# Reading an arginine-centred surface: a nanobody against a phage terminase small subunit

One arginine sits in the middle of this binding site, long, flexible and positively charged, and much of the nanobody gathers around it. The target is the terminase small subunit from Smoothievirus, part of the machinery that packages viral DNA. No laboratory measurement stands behind this handout: the structures are computed, and so is each verdict, taken from how favorably a prediction model rates the interface.

Target sequence: MTPAEHYRAAVDLARESDQLARAILNQRSSVDPLNPVSMARLNGSISRVEQLQMRAQTQALLSIAAANLPLTALIGADADPED

Starting nanobody: EVQLVESGGGLVQPGGSLRLSCAASGRTSIIGWMAWFRQAPGQEREFVAGIYTFTDETLYADSVRGRFTNSRDNSKNTLYLQMNSLRAEDTAVYYCAADLNLLSDITVDENSYDYWGQGTLVTVSS

In silico complex, binder last:
């Protein structure tokens, strides 16, 4: 992936994380803290927000790394021969 | 926006098996529940099975319990419905649906679902 593709992926993942977090907050009144199934749904959705945030950070770091190293010059054996 | 595309429908003999797929695309991160509904000719659309996308919590209609199984493939964002021991009364158009309610119980009311696929026909006939 190019630096720009990594950057776009990072932005998209961060937006998805923010949208999900806002949806969770808007729907918190549906949570019953005495119901284990209700709590499992909340915890599962929060875990997804954290996963999206971690993936966004990874893509942002890859964008920076790819911008500083000419990938084809360093790993030419693994590159698509035409590119 | 969310797009849902069903596939895997067809003609099968009674007692046979079929696996339906529902591919979800677009802004799928905010989908809470996914469900299968079906509609036989002349009948109202009815709930078949549902799954909560953030956990493995599932719910089945009594008519299919023990015969149908929901599963999903996280890497492809795809919901499957494995249908075993098929009967003539299972003949219907099967629809995939998605609900944006993240934290509430699943609903069997079709009017609560925000996104729908176009349907795939399942025919169980001798």
């Amino acid at each position: 992936m190019t630096p720009a593709e990594h950057y776009r992926a990072a932005v998209d993942l961060a937006r998805e994380s923010d949208q999900l977090a806002r949806a969770i907050l808007n729907q918190r009144s549906s949570v019953d803290p005495l119901n284990p199934v209700s709590m499992a749904r909340l915890n599962g959705s929060i875990s997804r927000v954290e996963q999206l945030q971690m993936r966004a950070q990874t893509q942002a770091l890859l964008s920076i790394a790819a911008a500083n190293l000419p990938l084809t010059a360093l790993i030419g054996a693994d590159a698509d021969p035409e590119d | 926006e969310v797009q849902l595309v069903e596939s895997g429908g067809g003609l099968v003999q009674p007692g046979g098996s079929l696996r339906l797929s529902c591919a979800a695309s677009g802004r799928t991160s905010i989908i809470g529940w996914m469900a299968w509904f079906r509609q036989a000719p002349g009948q109202e659309r009815e709930f078949v099975a549902g799954i909560y996308t953030f956990t493995d919590e599932t719910l089945y209609a009594d008519s299919v319990r023990g015969r149908f199984t929901n599963s999903r493939d996280n890497s492809k964002n795809t919901l499957y419905l494995q249908m075993n021991s098929l009967r003539a009364e299972d003949t219907a158009v099967y629809y995939c649906a998605a609900d944006l309610n993240l934290l509430s119980d699943i609903t069997v009311d079709e009017n609560s679902y925000d996104y729908w696929g176009q349907g795939t026909l399942v025919t169980v006939s001798s």

Residues are numbered sequentially along each chain, not by an antibody scheme. The central arginine is the target's Arg41. In the starting model, the binder's Tyr52 packs against it, Glu57 and Asp105 form salt bridges with it, and the backbone of Ser104 hydrogen-bonds to it. Nearby, binder Leu102 lies against target Leu20, Ala23, Ile24 and Gln27.

Each variant below is compared with the template, meaning the best design so far. Try to answer each question before reading the prediction.

## CDR2 over the arginine

Does combining tyrosine 52 to phenylalanine, aspartate 56 to glycine and serine 104 to threonine weaken or strengthen binding to the target? In the template, Tyr52 packs on the target's Arg41, Asp56 has no steady contact, and Ser104 offers a backbone hydrogen bond to Arg41.

Prediction: Neither; it's steady, and the template stays. Phe52 still packs on the target's Arg41, though Thr104 now only grazes that residue and Gln27. Phenylalanine keeps the aromatic ring and loses only the hydroxyl, which may be why little changes.

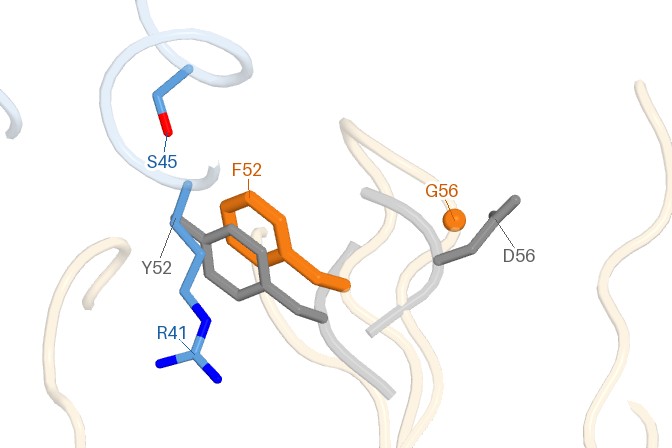
Close-up of tyrosine 52 to phenylalanine and aspartate 56 to glycine, old side chains gray, new ones orange, and the target's Arg41 and Ser45 blue. In every panel, a dashed line is a polar contact in that particular model; some don't hold up in repeat predictions, and the text doesn't count them.

Should I expect tryptophan 33 to threonine, tyrosine 52 to phenylalanine and phenylalanine 54 to alanine to leave binding to the target intact, or change it? Trp33 brushes the target's Arg41, Tyr52 packs on it, and Phe54 covers target Leu20, Gly44, Ser45 and Arg48.

Prediction: Change it, for the better, and by a large margin. This variant becomes the template. Ala54 keeps only target Gly44, while binder Leu103 shifts from Val31 to pack on Arg41 and adds a backbone hydrogen bond there. Two bulky side chains have become small, so relieved crowding is a plausible reason, but the three substitutions can't be separated.

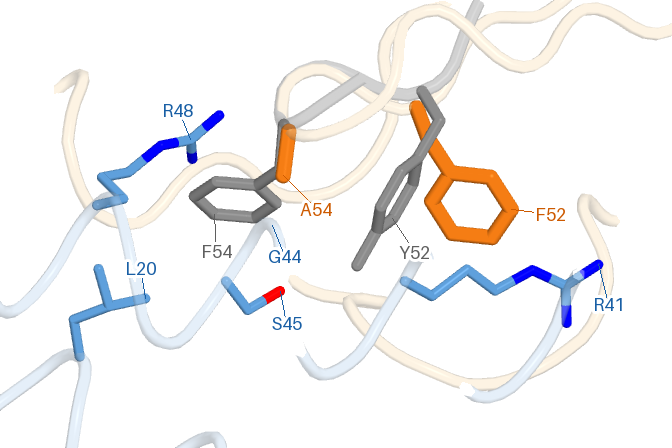
Close-up of phenylalanine 54 to alanine and tyrosine 52 to phenylalanine, with target Leu20, Arg41, Gly44, Ser45 and Arg48.

## CDR1 and the CDR3 tip

Assuming the isoleucine 31 to proline, leucine 103 to phenylalanine and glutamate 110 to proline variant were built, would it beat the running best at binding the target? Ile31 makes a backbone hydrogen bond to target Arg48. Leu103 packs on target Ile24, Gln27, Arg41 and Leu42, with a backbone hydrogen bond to Arg41. Glu110 touches nothing steadily.

Prediction: Probably not; it would fall far short, and the template stays. The model finds no placement it trusts, so there are no new contacts to read. Proline stiffens a backbone, a possible cost at 31, but no single substitution can be blamed.

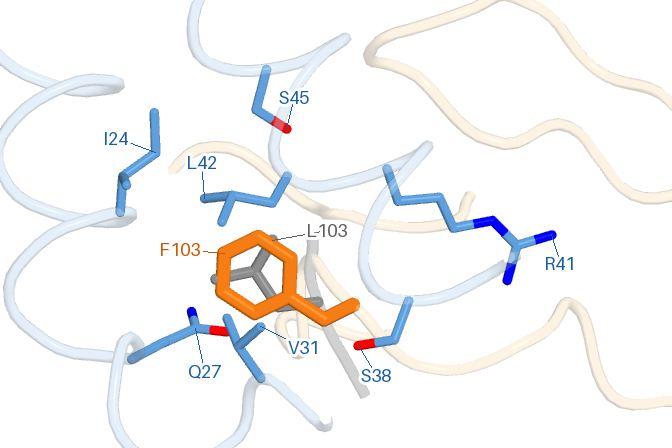
Close-up of leucine 103 to phenylalanine, with target Ile24, Gln27, Val31, Ser38, Arg41, Leu42 and Ser45.

Does changing arginine 27 to tryptophan, phenylalanine 52 to leucine and leucine 103 to isoleucine weaken or strengthen binding to the target? Arg27 only skims target Gln19, Phe52 packs on Arg41, and Leu103 has the same contacts as in the previous question.

Prediction: Weakens, by a wide margin; the template is unchanged. Again the modelled pose is too uncertain to interpret. Losing the aromatic ring at 52 is one likely contributor among three.

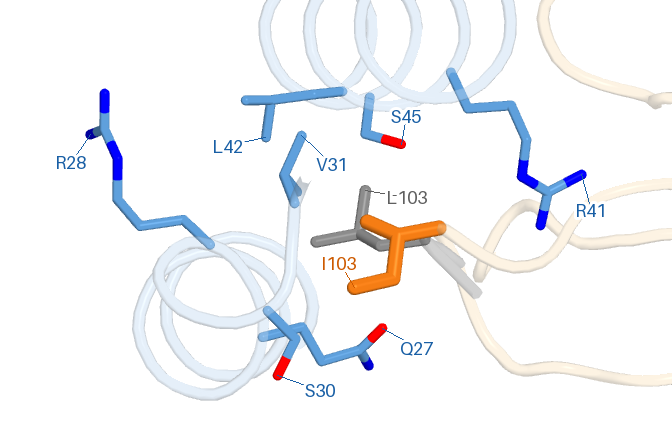
Close-up of leucine 103 to isoleucine, with target Gln27, Arg28, Ser30, Val31, Arg41, Leu42 and Ser45.

Should I expect serine 104 to threonine with isoleucine 106 to tryptophan to leave binding to the target intact, or change it? Ser104 now just grazes target Ser30 and Arg41, and Ile106 has no steady contact.

Prediction: Change it, for the better, by a plain margin; this is the new template. The backbone of Thr104 hydrogen-bonds to target Arg41, as does that of Gly32, and Thr33 adds its own hydrogen bond. Phe52 gains Val37, and Leu103 turns to Gln27, Val31 and Leu42, with a backbone hydrogen bond to Ser38. The Glu57 salt bridge with Arg41 is lost, so the new polar contacts may more than repay it. Trp106 touches nothing steadily, leaving its share unclear.

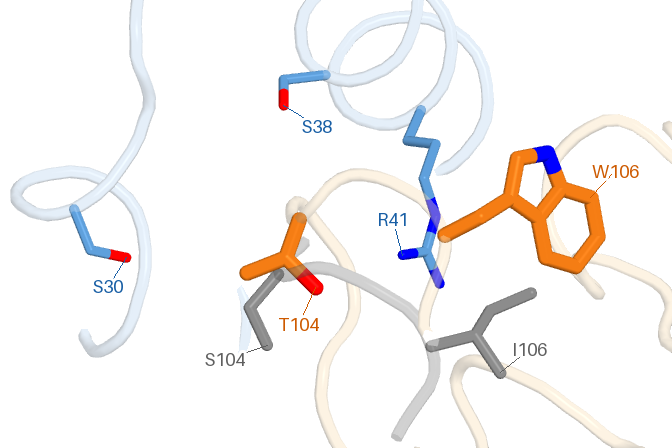
Close-up of serine 104 to threonine and isoleucine 106 to tryptophan, with target Ser30, Ser38 and Arg41.

## CDR2 and CDR3 side by side

Assuming the phenylalanine 52 to tyrosine, alanine 54 to phenylalanine and leucine 103 to glycine variant were built, would it beat the running best at binding the target? Phe52 packs on target Val37 and Arg41, Ala54 on Gly44 and Ser45, and Leu103 has the contacts just described.

Prediction: Probably not; it would fall far short, and the template holds. No reliable pose emerges. Glycine has no side chain to pack where Leu103 did, a probable loss, though the other two substitutions may also matter.

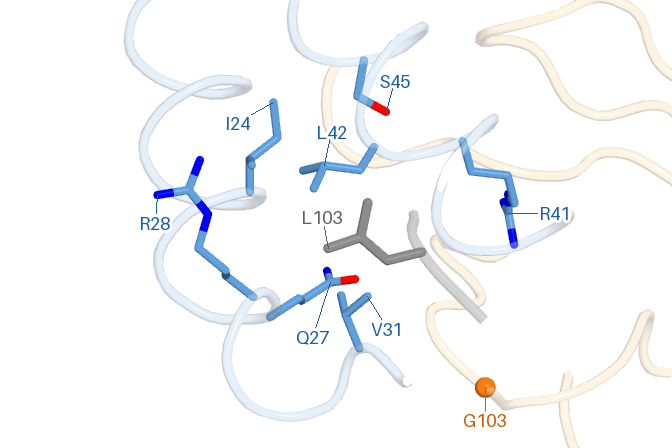
Close-up of leucine 103 to glycine, the variant laid onto the earlier design's pose, with target Ile24, Gln27, Arg28, Val31, Arg41, Leu42 and Ser45.

Does the set phenylalanine 52 to arginine, leucine 100 to phenylalanine and asparagine 101 to tyrosine weaken or strengthen binding to the target? Phe52 packs on target Val37 and Arg41. Leu100 and Asn101 use their backbones, hydrogen-bonding to target Gln27 and Arg41 respectively.

Prediction: Weakens, and heavily; the template remains. The new contacts can't be read with confidence. An arginine at 52 would bring positive charge toward the target's own Arg41, a likely source of repulsion, but the trio was tested only together.

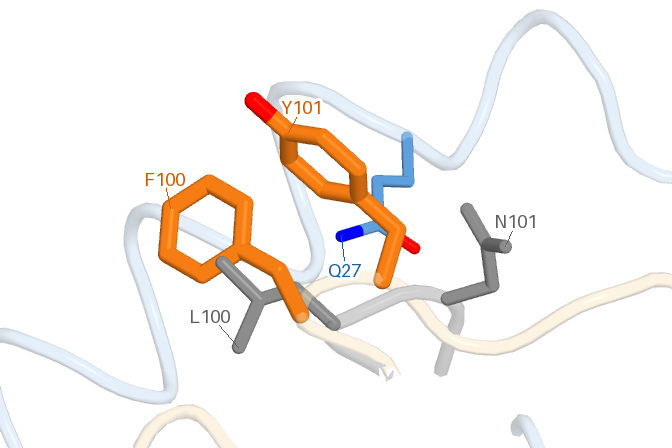
Close-up of asparagine 101 to tyrosine and leucine 100 to phenylalanine, the variant laid onto the earlier design's pose, with target Gln27.

## CDR1 beside the acidic edge

Should I expect serine 29 to aspartate with glycine 32 to aspartate to leave binding to the target intact, or change it? Ser29 packs on target Glu16 and makes a backbone hydrogen bond to Arg48. Gly32 makes one to Arg41.

Prediction: Change it, much for the worse, so the template stays. The model commits to no pose. A negative charge at 29 would sit near the target's negative Glu16, which probably hurts; the part played by position 32 is unknown.

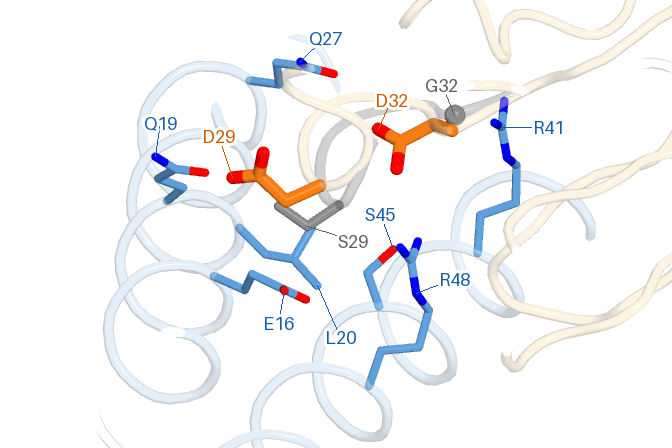
Close-up of serine 29 to aspartate and glycine 32 to aspartate, the variant laid onto the earlier design's pose, with target Glu16, Gln19, Leu20, Gln27, Arg41, Ser45 and Arg48.

## CDR2 in detail

Assuming the phenylalanine 52 to leucine, threonine 53 to asparagine and alanine 54 to threonine variant were built, would it beat the running best at binding the target? Phe52 packs on target Val37 and Arg41, Thr53 hydrogen-bonds to Arg48, and Ala54 packs on Gly44 and Ser45.

Prediction: Probably not; it would fall far short, and the template is kept. This time the contacts can be read. Leu52 keeps target Arg41 but loses Val37, Asn53 holds nothing steadily, and Thr54 keeps only Ser45. Ser29 also loses its backbone bond to Arg48. Leucine lacks phenylalanine's flat ring, which may explain part of the thinning.

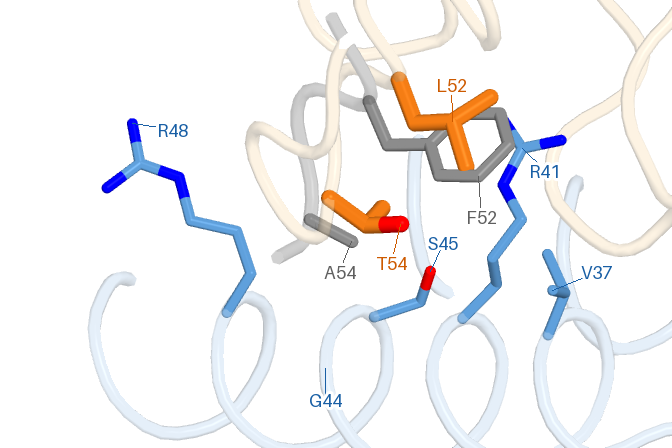
Close-up of alanine 54 to threonine and phenylalanine 52 to leucine, with target Val37, Arg41, Gly44, Ser45 and Arg48.

## The CDR3 tip at Leu103

Does phenylalanine 52 to tyrosine together with leucine 103 to alanine weaken or strengthen binding to the target? Phe52 packs on target Val37 and Arg41. Leu103 packs on Gln27, Val31 and Leu42, and its backbone bonds to Ser38.

Prediction: Weakens, by a large step; no change of template. The pose is not trustworthy. Alanine is probably too short to replace leucine's packing, though Tyr52 was changed alongside it.

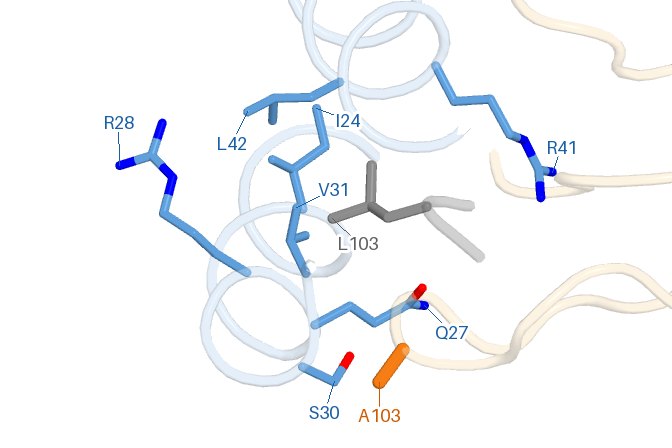
Close-up of leucine 103 to alanine, the variant laid onto the earlier design's pose, with target Ile24, Gln27, Arg28, Ser30, Val31, Arg41 and Leu42.

Should I expect threonine 53 to proline with leucine 103 to aspartate to leave binding to the target intact, or change it? Thr53 hydrogen-bonds to target Arg48, and Leu103 sits as before.

Prediction: Change it, far for the worse; the template survives. No dependable contacts appear. Aspartate would place a charge beside the target's greasy Val31 and Leu42, a likely mismatch, but proline 53 could share the blame.

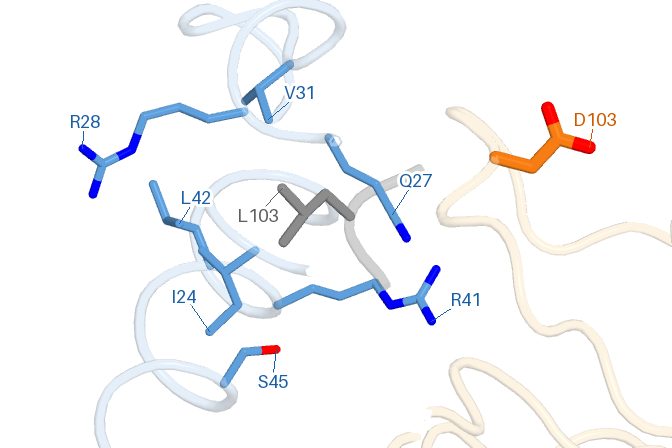
Close-up of leucine 103 to aspartate, the variant laid onto the earlier design's pose, with target Ile24, Gln27, Arg28, Val31, Arg41, Leu42 and Ser45.

Assuming the leucine 103 to proline variant were built, would it beat the running best at binding the target? This is a lone substitution, at the residue that packs on target Gln27, Val31 and Leu42 and bonds to Ser38 through its backbone.

Prediction: Probably not; it would fall far short, leaving the template in place. The modelled pose is uncertain, but the cause is isolated to this position. Proline's rigid ring likely disturbs both the packing and the backbone.

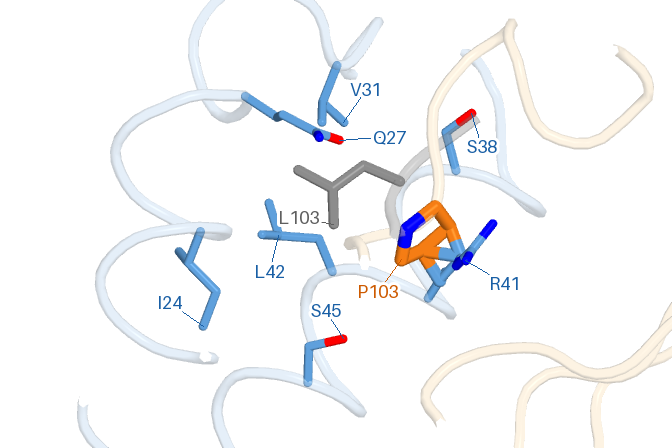
Close-up of leucine 103 to proline, with target Ile24, Gln27, Val31, Ser38, Arg41, Leu42 and Ser45.

## Leu102 and its neighbours

Does leucine 102 to phenylalanine weaken or strengthen binding to the target? Leu102 packs on target Leu20, Ala23, Ile24 and Gln27, and its backbone hydrogen-bonds to Gln27 and Arg41.

Prediction: Weakens, greatly, from this one substitution; the template stands. The model loses its confident pose. Phenylalanine is just as greasy as leucine, so its larger size is the likelier problem.

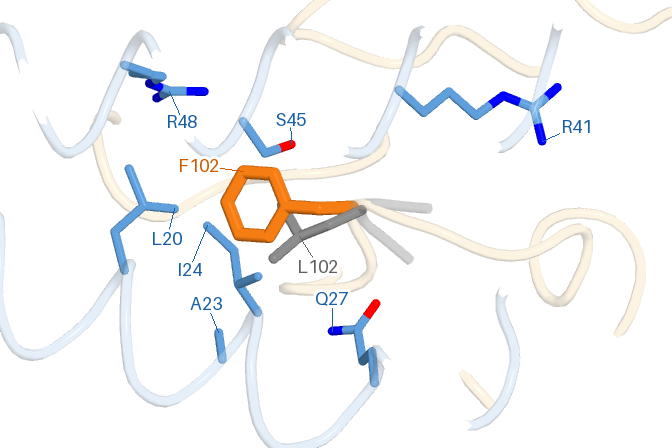
Close-up of leucine 102 to phenylalanine, with target Leu20, Ala23, Ile24, Gln27, Arg41, Ser45 and Arg48.

Should I expect threonine 28 to tryptophan, serine 29 to tyrosine and asparagine 101 to tyrosine to leave binding to the target intact, or change it? Thr28 lightly touches target Arg48. Ser29 packs on Glu16 and bonds to Arg48 through its backbone, as Asn101 does to Arg41.

Prediction: Change it, strongly for the worse; the template is retained. No clear pose results. Three small or medium side chains become large aromatic ones, so crowding is plausible, without showing which matters most.

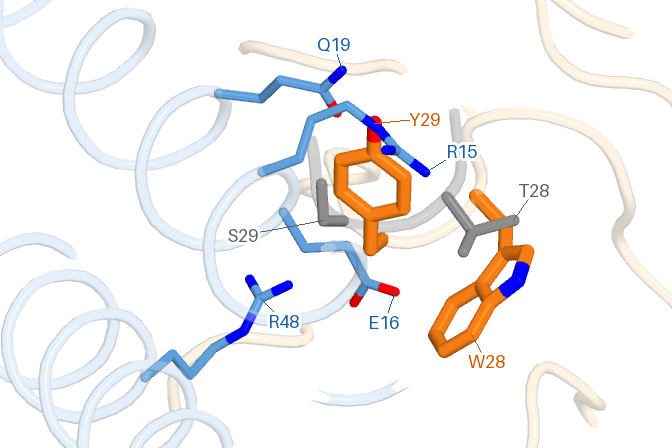
Close-up of serine 29 to tyrosine and threonine 28 to tryptophan, the variant laid onto the earlier design's pose, with target Arg15, Glu16, Gln19 and Arg48.

Assuming the asparagine 101 to lysine variant were built, would it beat the running best at binding the target? Asn101 contributes a backbone hydrogen bond to target Arg41.

Prediction: Most likely, yes, by a plain margin, and it becomes the template. Lys101 keeps the backbone bond, and binder Ile30 newly packs on target Ala23. The lysine side chain itself gains no listed partner, so the contacts don't fully explain the improvement.

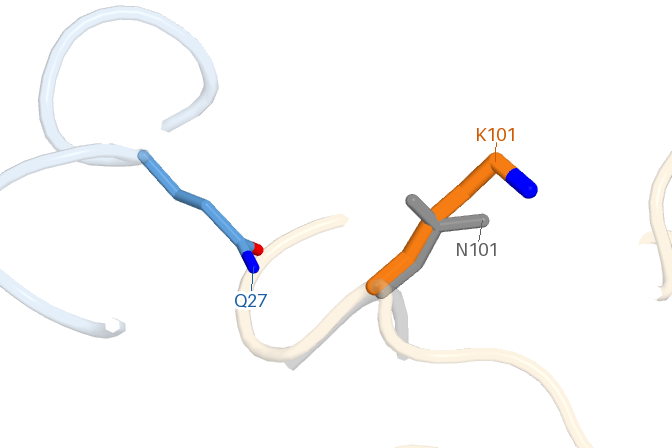
Close-up of asparagine 101 to lysine, with target Gln27.

Does leucine 103 to tyrosine weaken or strengthen binding to the target? Leu103 still packs on target Gln27, Val31 and Leu42, with its backbone bond to Ser38.

Prediction: Weakens, by a large margin; the template is unchanged. Tyr103 packs on target Arg41 instead, giving up all of leucine's contacts. Ala54 also loses Ser45, and Leu102 loses Leu20. Tyrosine's size and polar hydroxyl probably suit this spot poorly.

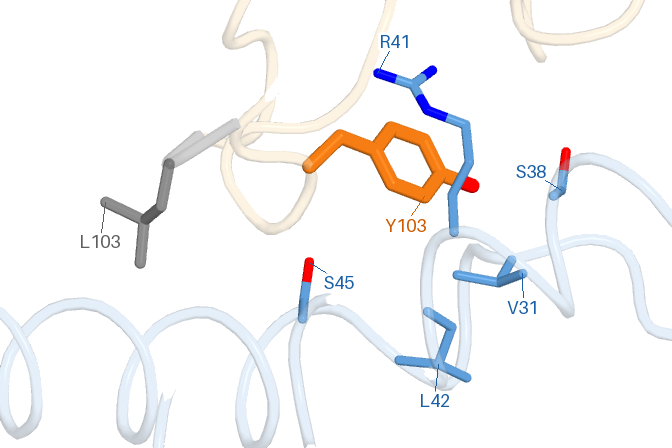
Close-up of leucine 103 to tyrosine, the old binder laid onto the new pose, with target Val31, Ser38, Arg41, Leu42 and Ser45.

Should I expect arginine 27 to isoleucine, glycine 32 to serine and leucine 102 to phenylalanine to leave binding to the target intact, or change it? Arg27 barely reaches target Gln19, Gly32 makes a backbone hydrogen bond to Arg41, and Leu102 packs on Leu20, Ala23, Ile24 and Gln27.

Prediction: Change it, far for the worse; the template stays. The pose is again unreliable. Phenylalanine 102 was predicted to be costly alone, so its bulk may suffice here, leaving the other two substitutions unjudged.

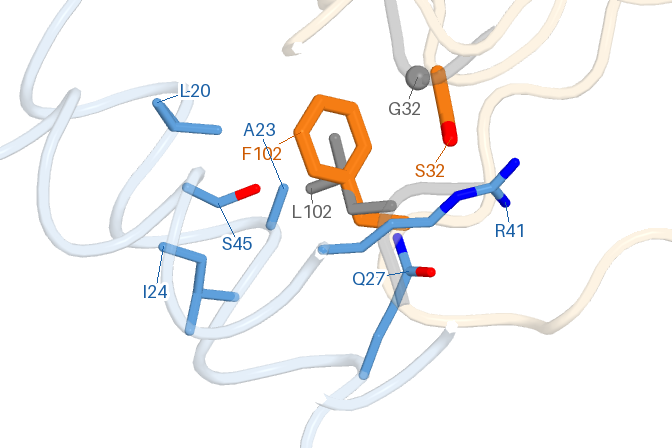
Close-up of leucine 102 to phenylalanine and glycine 32 to serine, with target Leu20, Ala23, Ile24, Gln27, Arg41 and Ser45.

Assuming the arginine 27 to asparagine and threonine 104 to tyrosine variant were built, would it beat the running best at binding the target? Arg27 has only its faint touch on target Gln19, while Thr104 makes a backbone hydrogen bond to Arg41.

Prediction: Probably not; it would fall far short, and the template remains. No firm pose is found. Tyrosine is much bulkier than threonine and may not fit beside the target here, though the pair isn't separated.

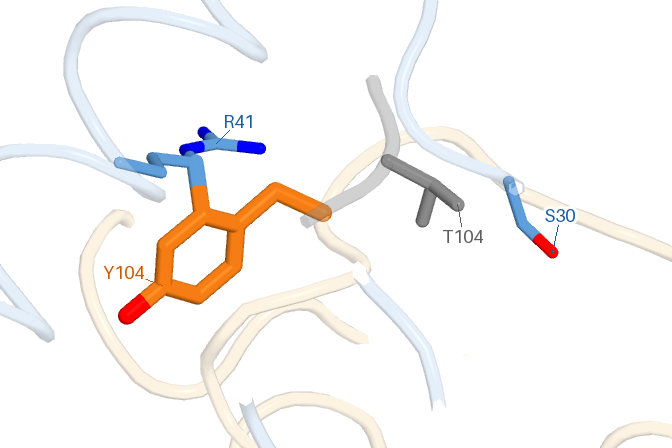
Close-up of threonine 104 to tyrosine, with target Ser30 and Arg41.

Does leucine 102 to tyrosine weaken or strengthen binding to the target? Leu102 has the same packing on target Leu20, Ala23, Ile24 and Gln27, plus backbone bonds to Gln27 and Arg41.

Prediction: Weakens, severely, as a single substitution; the template holds. The model offers no confident contacts. Tyrosine is both larger and more polar than leucine, a likely poor match for this greasy patch.

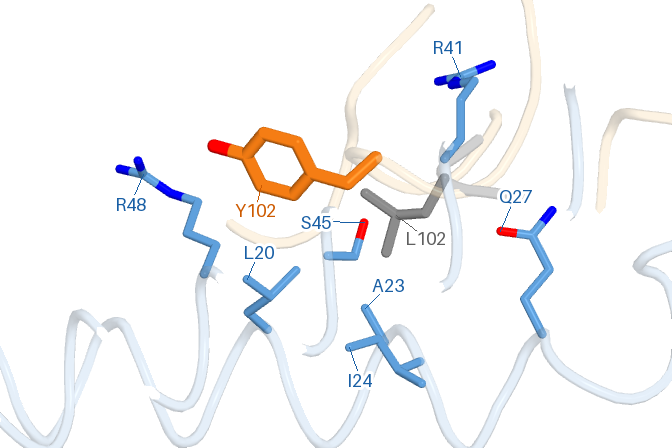
Close-up of leucine 102 to tyrosine, with target Leu20, Ala23, Ile24, Gln27, Arg41, Ser45 and Arg48.

## The assembled interface

The overall best is the lysine 101 variant. It differs from the start by threonine 33, phenylalanine 52, alanine 54, lysine 101, threonine 104 and tryptophan 106, and it is predicted to be far better than the start.

Final sequence: EVQLVESGGGLVQPGGSLRLSCAASGRTSIIGTMAWFRQAPGQEREFVAGIFTATDETLYADSVRGRFTNSRDNSKNTLYLQMNSLRAEDTAVYYCAADLKLLTDWTVDENSYDYWGQGTLVTVSS

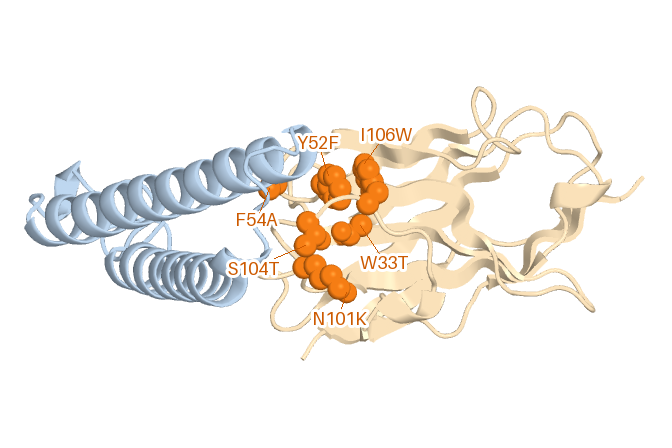
The whole final complex, target pale blue and binder pale orange, with the side chains that differ from the start as orange spheres.

## What this target wants from a binder

The predictions favor two neighbouring leucines in CDR3. Position 102 wants leucine against target Leu20, Ala23, Ile24 and Gln27; phenylalanine and tyrosine each fail there alone. Position 103 also wants leucine, against Gln27, Val31 and Leu42. Proline and tyrosine fail alone, and every other replacement tried fails in company.

Around target Arg41, position 52 appears to want an aromatic side chain. Tyrosine and phenylalanine look similar in the first comparison, and later failures with tyrosine also altered Leu103. Leucine and arginine do badly, always with other changes. Backbone hydrogen bonds from 32, 101, 102 and 104 surround the same arginine, and Thr33 adds another bond. Lysine is favored at 101 on its own evidence, while a small threonine at 104 looks safer than tyrosine.

Alanine at 54 fits the best models, but its benefit was never isolated. Serine at 29 sits beside target Glu16, so adding negative charge there looks unwise, with the same caution. Asp105, never varied, finishes with a hydrogen bond to target Asn35 and packing on Val37.

The predictions advise against bulk or polarity at 102, against proline at 103, and, more tentatively, against positive charge at 52. Whether the final design truly binds remains a question for the laboratory.